Side-chain replacements in a minibinder against a cyanophage beta-barrel protein

The starting design was a 70-residue helical minibinder that could not be placed with confidence on its target, a cyanophage outer membrane protein-like beta-barrel domain-containing protein. All structures and binding effects described here came from computation rather than experiment.

Target sequence: MKKIALAALALTASATPAFAGPYVESKHEFKGTDEDFSKQVHQGRVGYEWKMGKASPYIEGGLGYSVPDGGEGETFTALEIGSKYKITDSFSAYAKYENIFQKDDTRDWKVELGTKYKF

Starting binder sequence: GLEELIKEFIEEVEDILNEIENEPDMSEEEKEEKKSIAMGLGAVLLVLAAGSDDDDDFDKALKLFQRIQQ

Predicted complex (target, then binder):
């Protein structure tokens, strides 16, 4: 039995009325420049989010697959931690730290900070 | 890297579960809060371990996730 199928079965079999704050997410990107297609990236993530007043810290783990145009596809594993912060009804901010673990043990990291204002 | 992170997640989930099981004075509210943290960390751990090459760590992760459900 492949580990991914077993992990999915175990997560599905959990009796989740007590599993507060969980979510799943899929992300599918098709990237290019002008009219030239460059690559596609697909990933599934599981995550958990807490509510701490105006802050909503969270953690996500994921598995993905990236295929450059004309190249070999590669799998990767993702970890993200972060928080959203609702400063006012109109103004929010977030911070996140993402790690992508490639098959060759390369670790790509990103820190992203953002703000949003709704008129 | 990923393998070291997985081992740290394993240890953290184990520590939370041991605390719940071995602290007779812990309130039910505190047990529920810690269990929710263990569930979140455990679910992420299981996915990370599934992405690794270490089948032993995946087996540990799976057993820990089942233990959270007890």
């Amino acid at each position: 039995m492949k580990k991914i199928a077993l992990a999915a079965l175990a997560l599905t079999a959990s009796a989740t009325p007590a599993f507060a704050g969980p979510y799943v997410e899929s992300k599918h990107e098709f990237k290019g420049t002008d009219e030239d297609f460059s690559k596609q990236v697909h990933q599934g993530r599981v995550g958990y989010e807490w509510k701490m007043g105006k802050a909503s810290p969270y953690i996500e783990g994921g598995l993905g697959y990236s295929v450059p145009d004309g190249g070999e596809g590669e799998t990767f594993t993702a970890l993200e931690i972060g928080s959203k912060y609702k400063i006012t009804d109109s103004f929010s901010a977030y911070a996140k730290y993402e790690n992508i673990f490639q098959k060759d043990d390369t670790r790509d990291w990103k820190v992203e900070l953002g703000t949003k204002y709704k008129f | 890297g990923l393998e070291e992170l997985i081992k740290e997640f394993i240890e953290e989930v184990e520590d939370i579960l041991n605390e719940i099981e071995n602290e007779p004075d812990m309130s039910e509210e505190e047990k529920e809060e810690k269990k929710s943290i263990a569930m979140g960390l455990g679910a992420v751990l299981l996915v990370l371990a599934a992405g690794s090459d270490d089948d032993d760590d995946f087996d540990k992760a799976l057993k820990l996730f089942q233990r959270i459900q007890q």

Each mutant was made from, and compared with, the current lead, initially the starting design. Residues belong to the binder unless marked as the target's.

E32F, in the second helix, underperformed the starting design in silico. It exchanged an acid for an aromatic ring, but neither design had a reliable placement, so no contact explained the result.

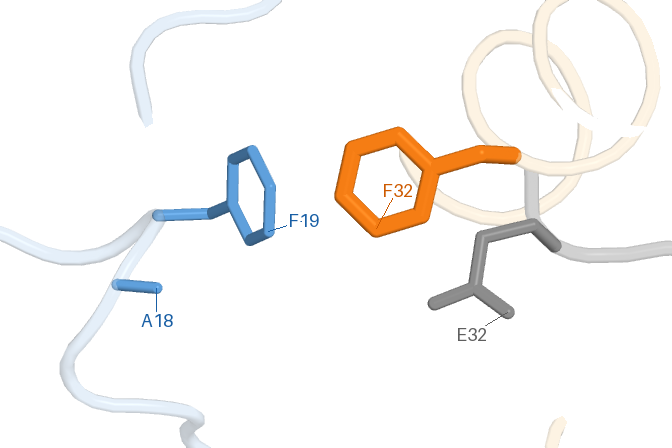
E32F beside target A18 and F19, with the old side chain in gray, the new one in orange and target residues in blue. Only one of the repeated predictions is pictured each time, with dashes for its possible hydrogen bonds; the text follows the consensus of the predictions, so the two can differ.

G1I, at the binder's N terminus, gave a predicted loss. With either glycine or the branched hydrophobic side chain, the binding mode was undefined, leaving the cause unclear.

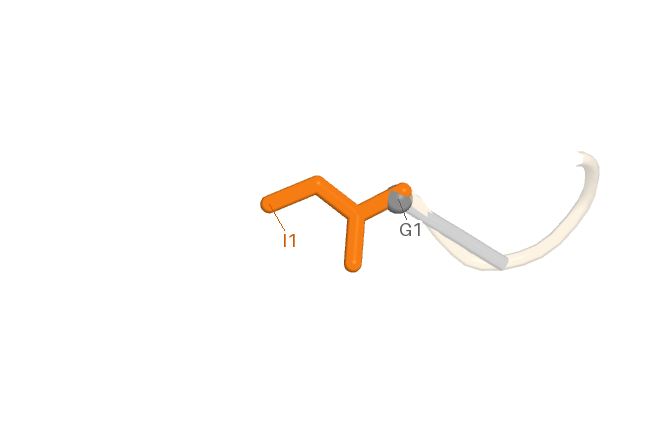
G1I, with the old binder overlaid on the new pose and no target residue near enough to draw.

A43M, in the second helix, produced a large predicted gain and became the current lead. The binder now adopted a defined position, with M43 against target L11, P22 and V46. The long, flexible methionine probably filled a nonpolar space between the target's helix and strands that alanine was too short to occupy.

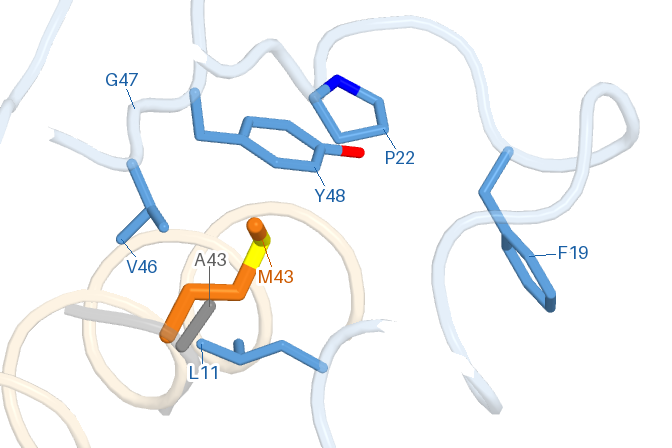
A43M among target L11, F19, P22, V46, G47 and Y48.

L5F/D53N was expected to be a weaker binder than the current lead. In the first helix, F5 met target L79 and F101 just as leucine had, while loop residue 53 only grazed target K3 in either form. F9 and L48 even gained packing against target L79, so the contacts did not account for the loss.

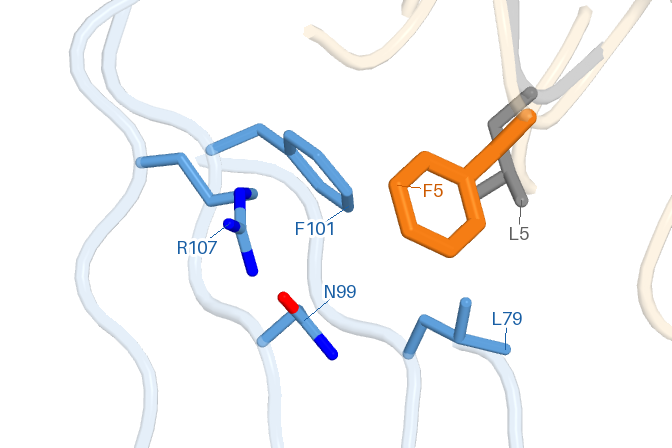
L5F near target L79, N99, F101 and R107.

S36Y/M43F underperformed by a wide margin in silico, and its position on the target became uncertain. S36 had rested against target Y48 and hydrogen-bonded to target W50, while M43 had occupied the nonpolar site around target V46. Rigid rings may have fitted poorly at either place, although the two effects were not separated.

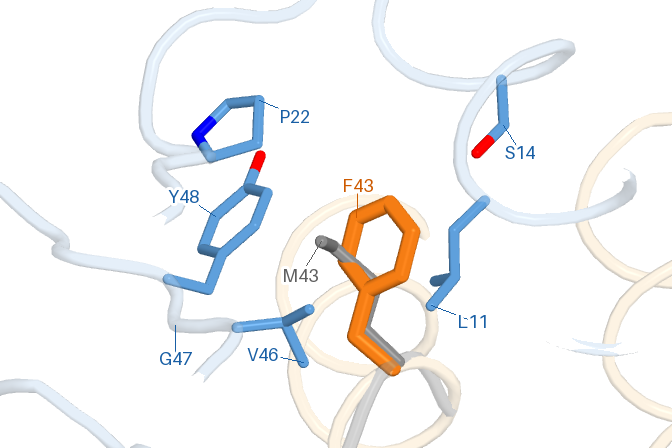
M43F overlaid on the earlier pose, near target L11, P22, V46 and Y48.

A large predicted loss followed L46D/A49V, both in the second helix. L46 had lain against A7 and L11 of the target helix, and A49 had brushed target K3, but the mutant had no dependable placement. Putting a carboxylate against that nonpolar surface was a plausible cause.

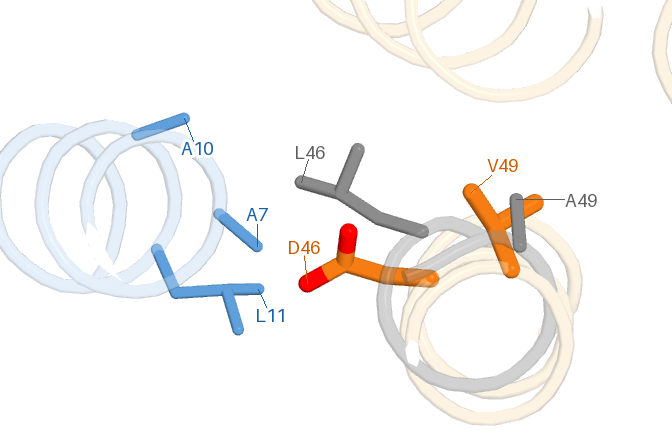
L46D/A49V overlaid on the earlier pose, with target A7, A10 and L11.

L2P/F9R, in the first helix, was expected to be a much weaker binder. P2 kept leucine's contact with target F101 but lost target T77, and R9 traded the ring's packing on target I59 for a glancing contact with target L79. Elsewhere, E32 and S36 gained target F19, S36 left target Y48, M43 exchanged target V46 for Y48, and V47 left target G61. Removing the two hydrophobic side chains may have let the whole binder shift.

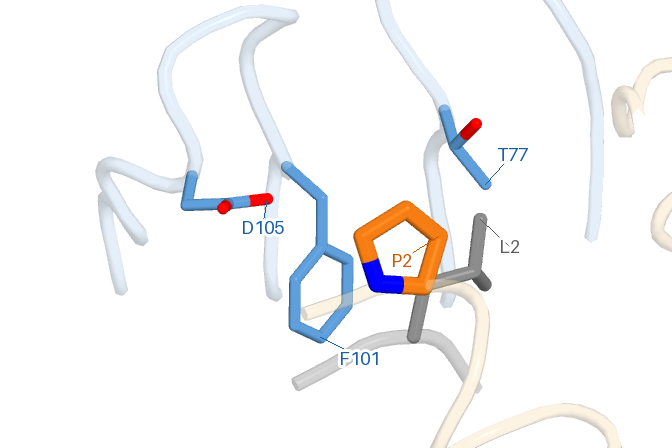
L2P near target T77, F101 and D105.

M43R/F65Y fell far below the current lead in silico, with no defined binding mode. Arginine brought a charge to the nonpolar site of M43, and tyrosine added a hydroxyl to a third-helix ring that had contacted target A10, L11 and S14. Burying the charge seemed the likelier problem, but neither replacement was tested alone.

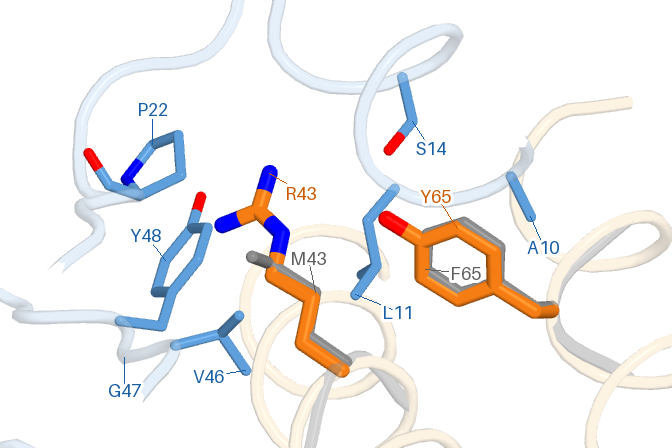
M43R/F65Y overlaid on the earlier pose, near target A10, L11, S14, P22 and V46.

For M39A, in the second helix, the outcome was a predicted loss. Both side chains contacted target Y48, but a methyl group presumably covered less of that ring than methionine did.

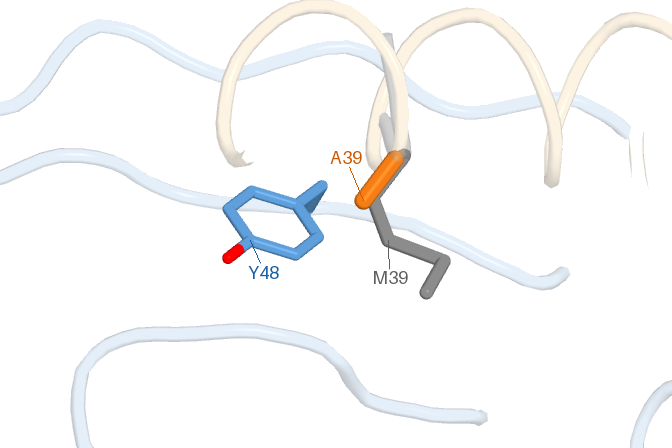
M39A beside target Y48.

V44N/A49Q underperformed heavily in silico and could not be reliably positioned. V44 had sat on the target strand at I59, E60 and G61, whereas A49 lay at the margin near target K3. Because glycine leaves a strand's face open to close packing, valine probably suited this surface better than a polar amide.

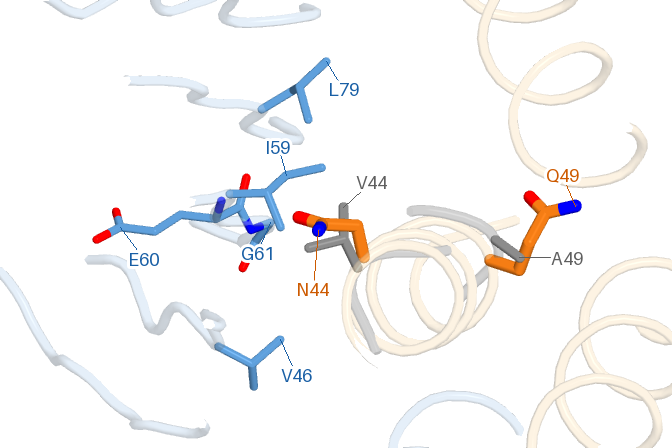
V44N/A49Q overlaid on the earlier pose, with target V46, I59, E60, G61 and L79.

V44Y/L48N was expected to bind far more weakly, and its placement was unresolved. It removed the same valine along with a leucine that had lightly touched target T77 and A78. Tyrosine may have been too bulky for the strand surface, asparagine too polar for its surroundings, or both.

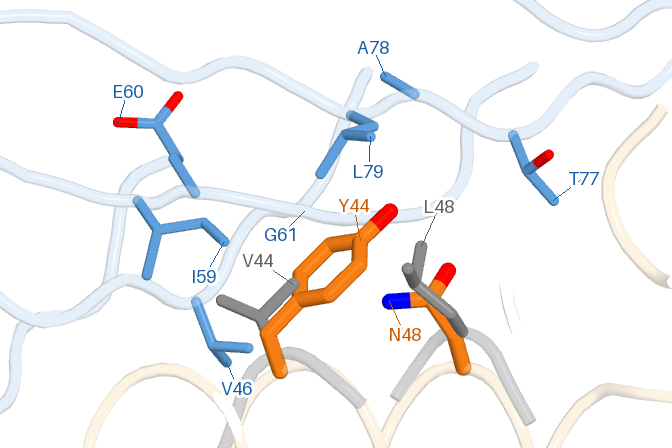
V44Y/L48N near target I59, E60, G61, T77, A78 and L79.

With L46F/L48R came a large predicted loss and no credible binding position. A wider ring replaced the leucine facing target A7 and L11, and a charged side chain replaced the one near target T77 and A78. Either could have kept the second helix from settling against the target.

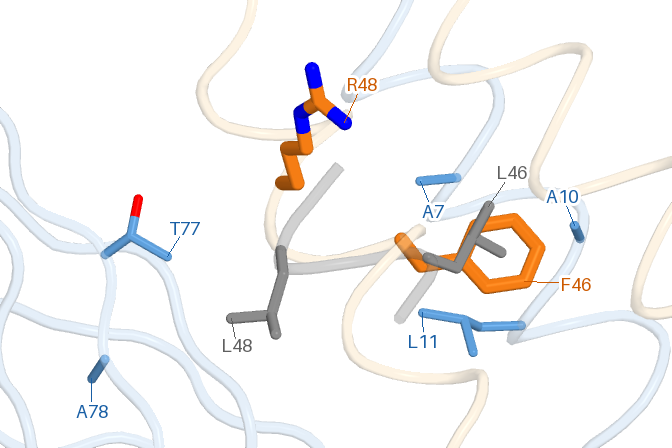
L46F/L48R overlaid on the earlier pose, with target A7, A10, L11, T77 and A78.

S36I/G40Y greatly underperformed the current lead in silico and left the binding mode undefined. Isoleucine could not reproduce the serine hydroxyl's hydrogen bond to target W50. G40 had only skimmed target Y48, W50 and I59, but its lack of a side chain may have allowed a close approach that tyrosine blocked.

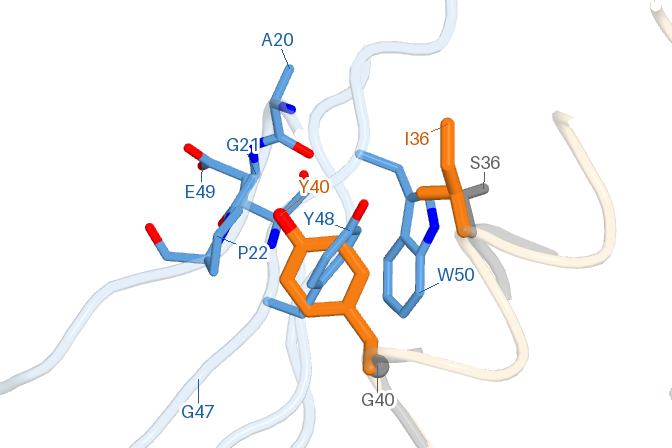
S36I/G40Y overlaid on the earlier pose, near target A20, P22, Y48 and W50.

L5T/I37M outperformed the current lead in silico, and both replacements were carried forward with A43M. The smaller T5 retained target F101 but gave up target L79, which F9 now contacted. Residue 37 remained in marginal contact with target W50. The same F9 contact had appeared in the lower-ranked L5F/D53N, so the contacts offered no clear explanation, and neither replacement could be credited alone.

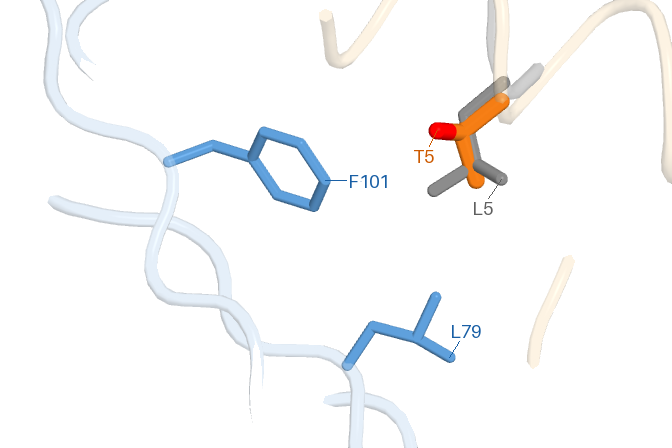
L5T beside target L79 and F101.

L48R/F58M was expected to be a far weaker binder and had no reliable placement. In the current lead, L48 rested on target L79, and F58 in the third helix lay against target K3 and L6. Both the new charge and the missing ring could have cost nonpolar packing. Every polar replacement of L48 accompanied a large predicted loss, though always alongside another change.

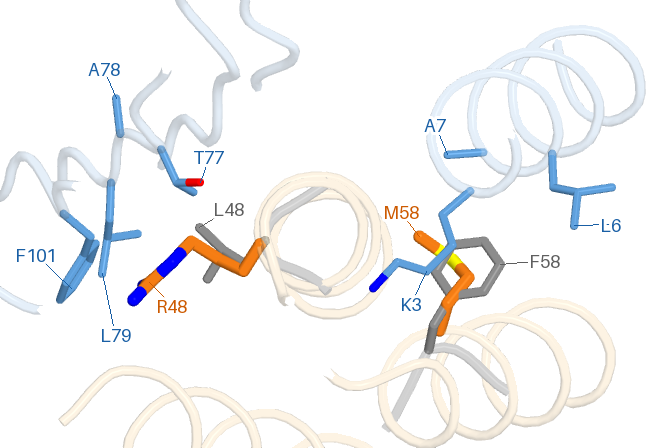
L48R/F58M overlaid on the earlier pose, near target K3, L6, A7, T77 and L79.

L41M/F65L left predicted binding about unchanged and was not retained. Residue 41 lost its faint contact with target I59, L65 did not sustain the ring's contacts with target A10, L11 and S14, and V47 lost target L63. These contacts apparently mattered little, unless the two replacements offset each other.

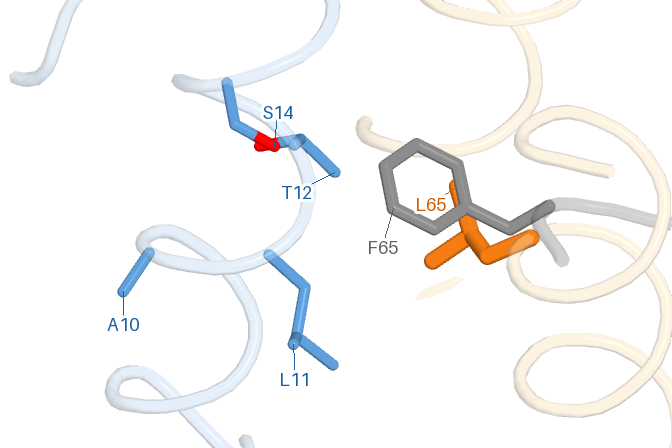
F65L near target A10, L11, T12 and S14.

M39Q/L41I yielded a predicted gain and became the current lead. M39 had packed against target F19 and Y48. Q39 still lay against target Y48, but also hydrogen-bonded to it and to the backbone of target A15. I41 made no persistent contact, where leucine had grazed target I59. Nearby, E32 gained the target's loop residues P17 and F19, and E33 also reached target F19, while V47 lost target L63. Glutamine's combination of methionine-like length and a hydrogen-bonding tip was a reasonable explanation, although its effect was not isolated.

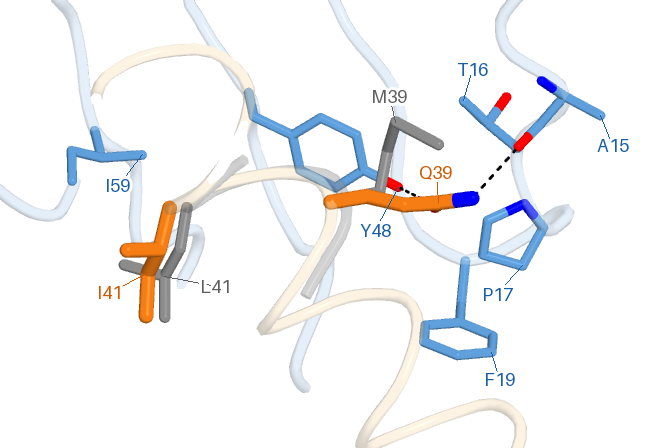
M39Q/L41I with target A15, T16, P17, F19, Y48 and I59.

G40S/A50L brought a large predicted loss, and the binder's position was no longer certain. Both replacements enlarged small second-helix residues: G40, near target Y48, W50 and I59, and A50, which had packed against target K3. Crowding at one or both sites was a possible cause.

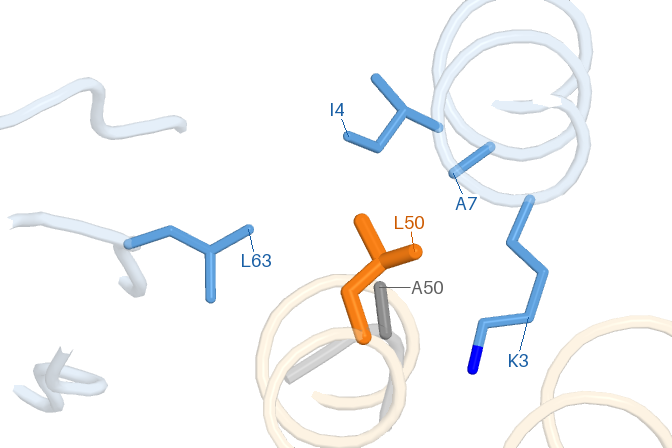
G40S/A50L overlaid on the earlier pose, showing A50L with target K3, I4, A7 and L63.

The best design overall was L5T/I37M/M39Q/L41I/A43M. It far outperformed the starting design in silico and had a confidently predicted interface.

Final binder sequence: GLEETIKEFIEEVEDILNEIENEPDMSEEEKEEKKSMAQGIGMVLLVLAAGSDDDDDFDKALKLFQRIQQ

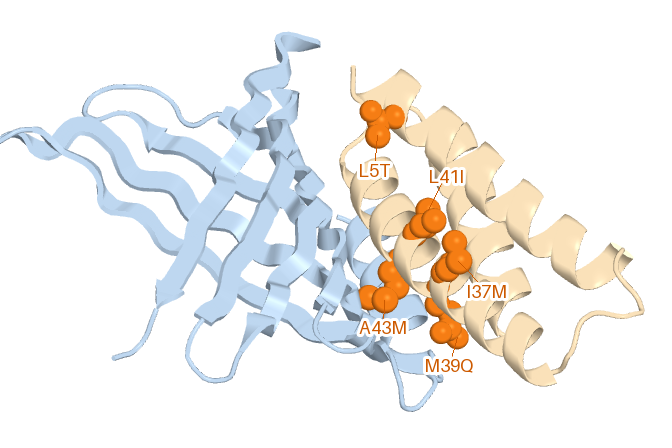
The final complex, with the target in pale blue, the binder in pale orange and side chains that differ from the start as orange spheres.

The predictions favored a largely nonpolar second helix lying close against the target's strands and helix. The clearest preference was for methionine at 43, contacting target L11, P22, V46 and Y48. Around it, the best design kept aliphatic side chains: V44 and V47 over the glycine-rich stretch around target G61, L46 against target A7, and L48 against target L79. Toward the target's loop, the favored residues formed hydrogen bonds, S36 with target W50 and Q39 with target A15 and Y48.

The flanking helices added hydrophobic packing through L2 on target T77 and F101, F9 on target I59 and L79, and F58 on target K3 and L6, while the ring at 65 appeared dispensable. At the margins, D53 and D55 formed salt bridges with target K103 and K3, respectively, and E3 lay near the like-charged target D105, but none of these pairings was tested on its own. The predictions disfavored shortening residue 39 to alanine. On the evidence of paired replacements only, they also argued against charged or polar side chains at 9, 43, 44, 46 and 48, aromatic rings at 43, 44 and 46, proline at 2, and enlarging S36, G40 or A50.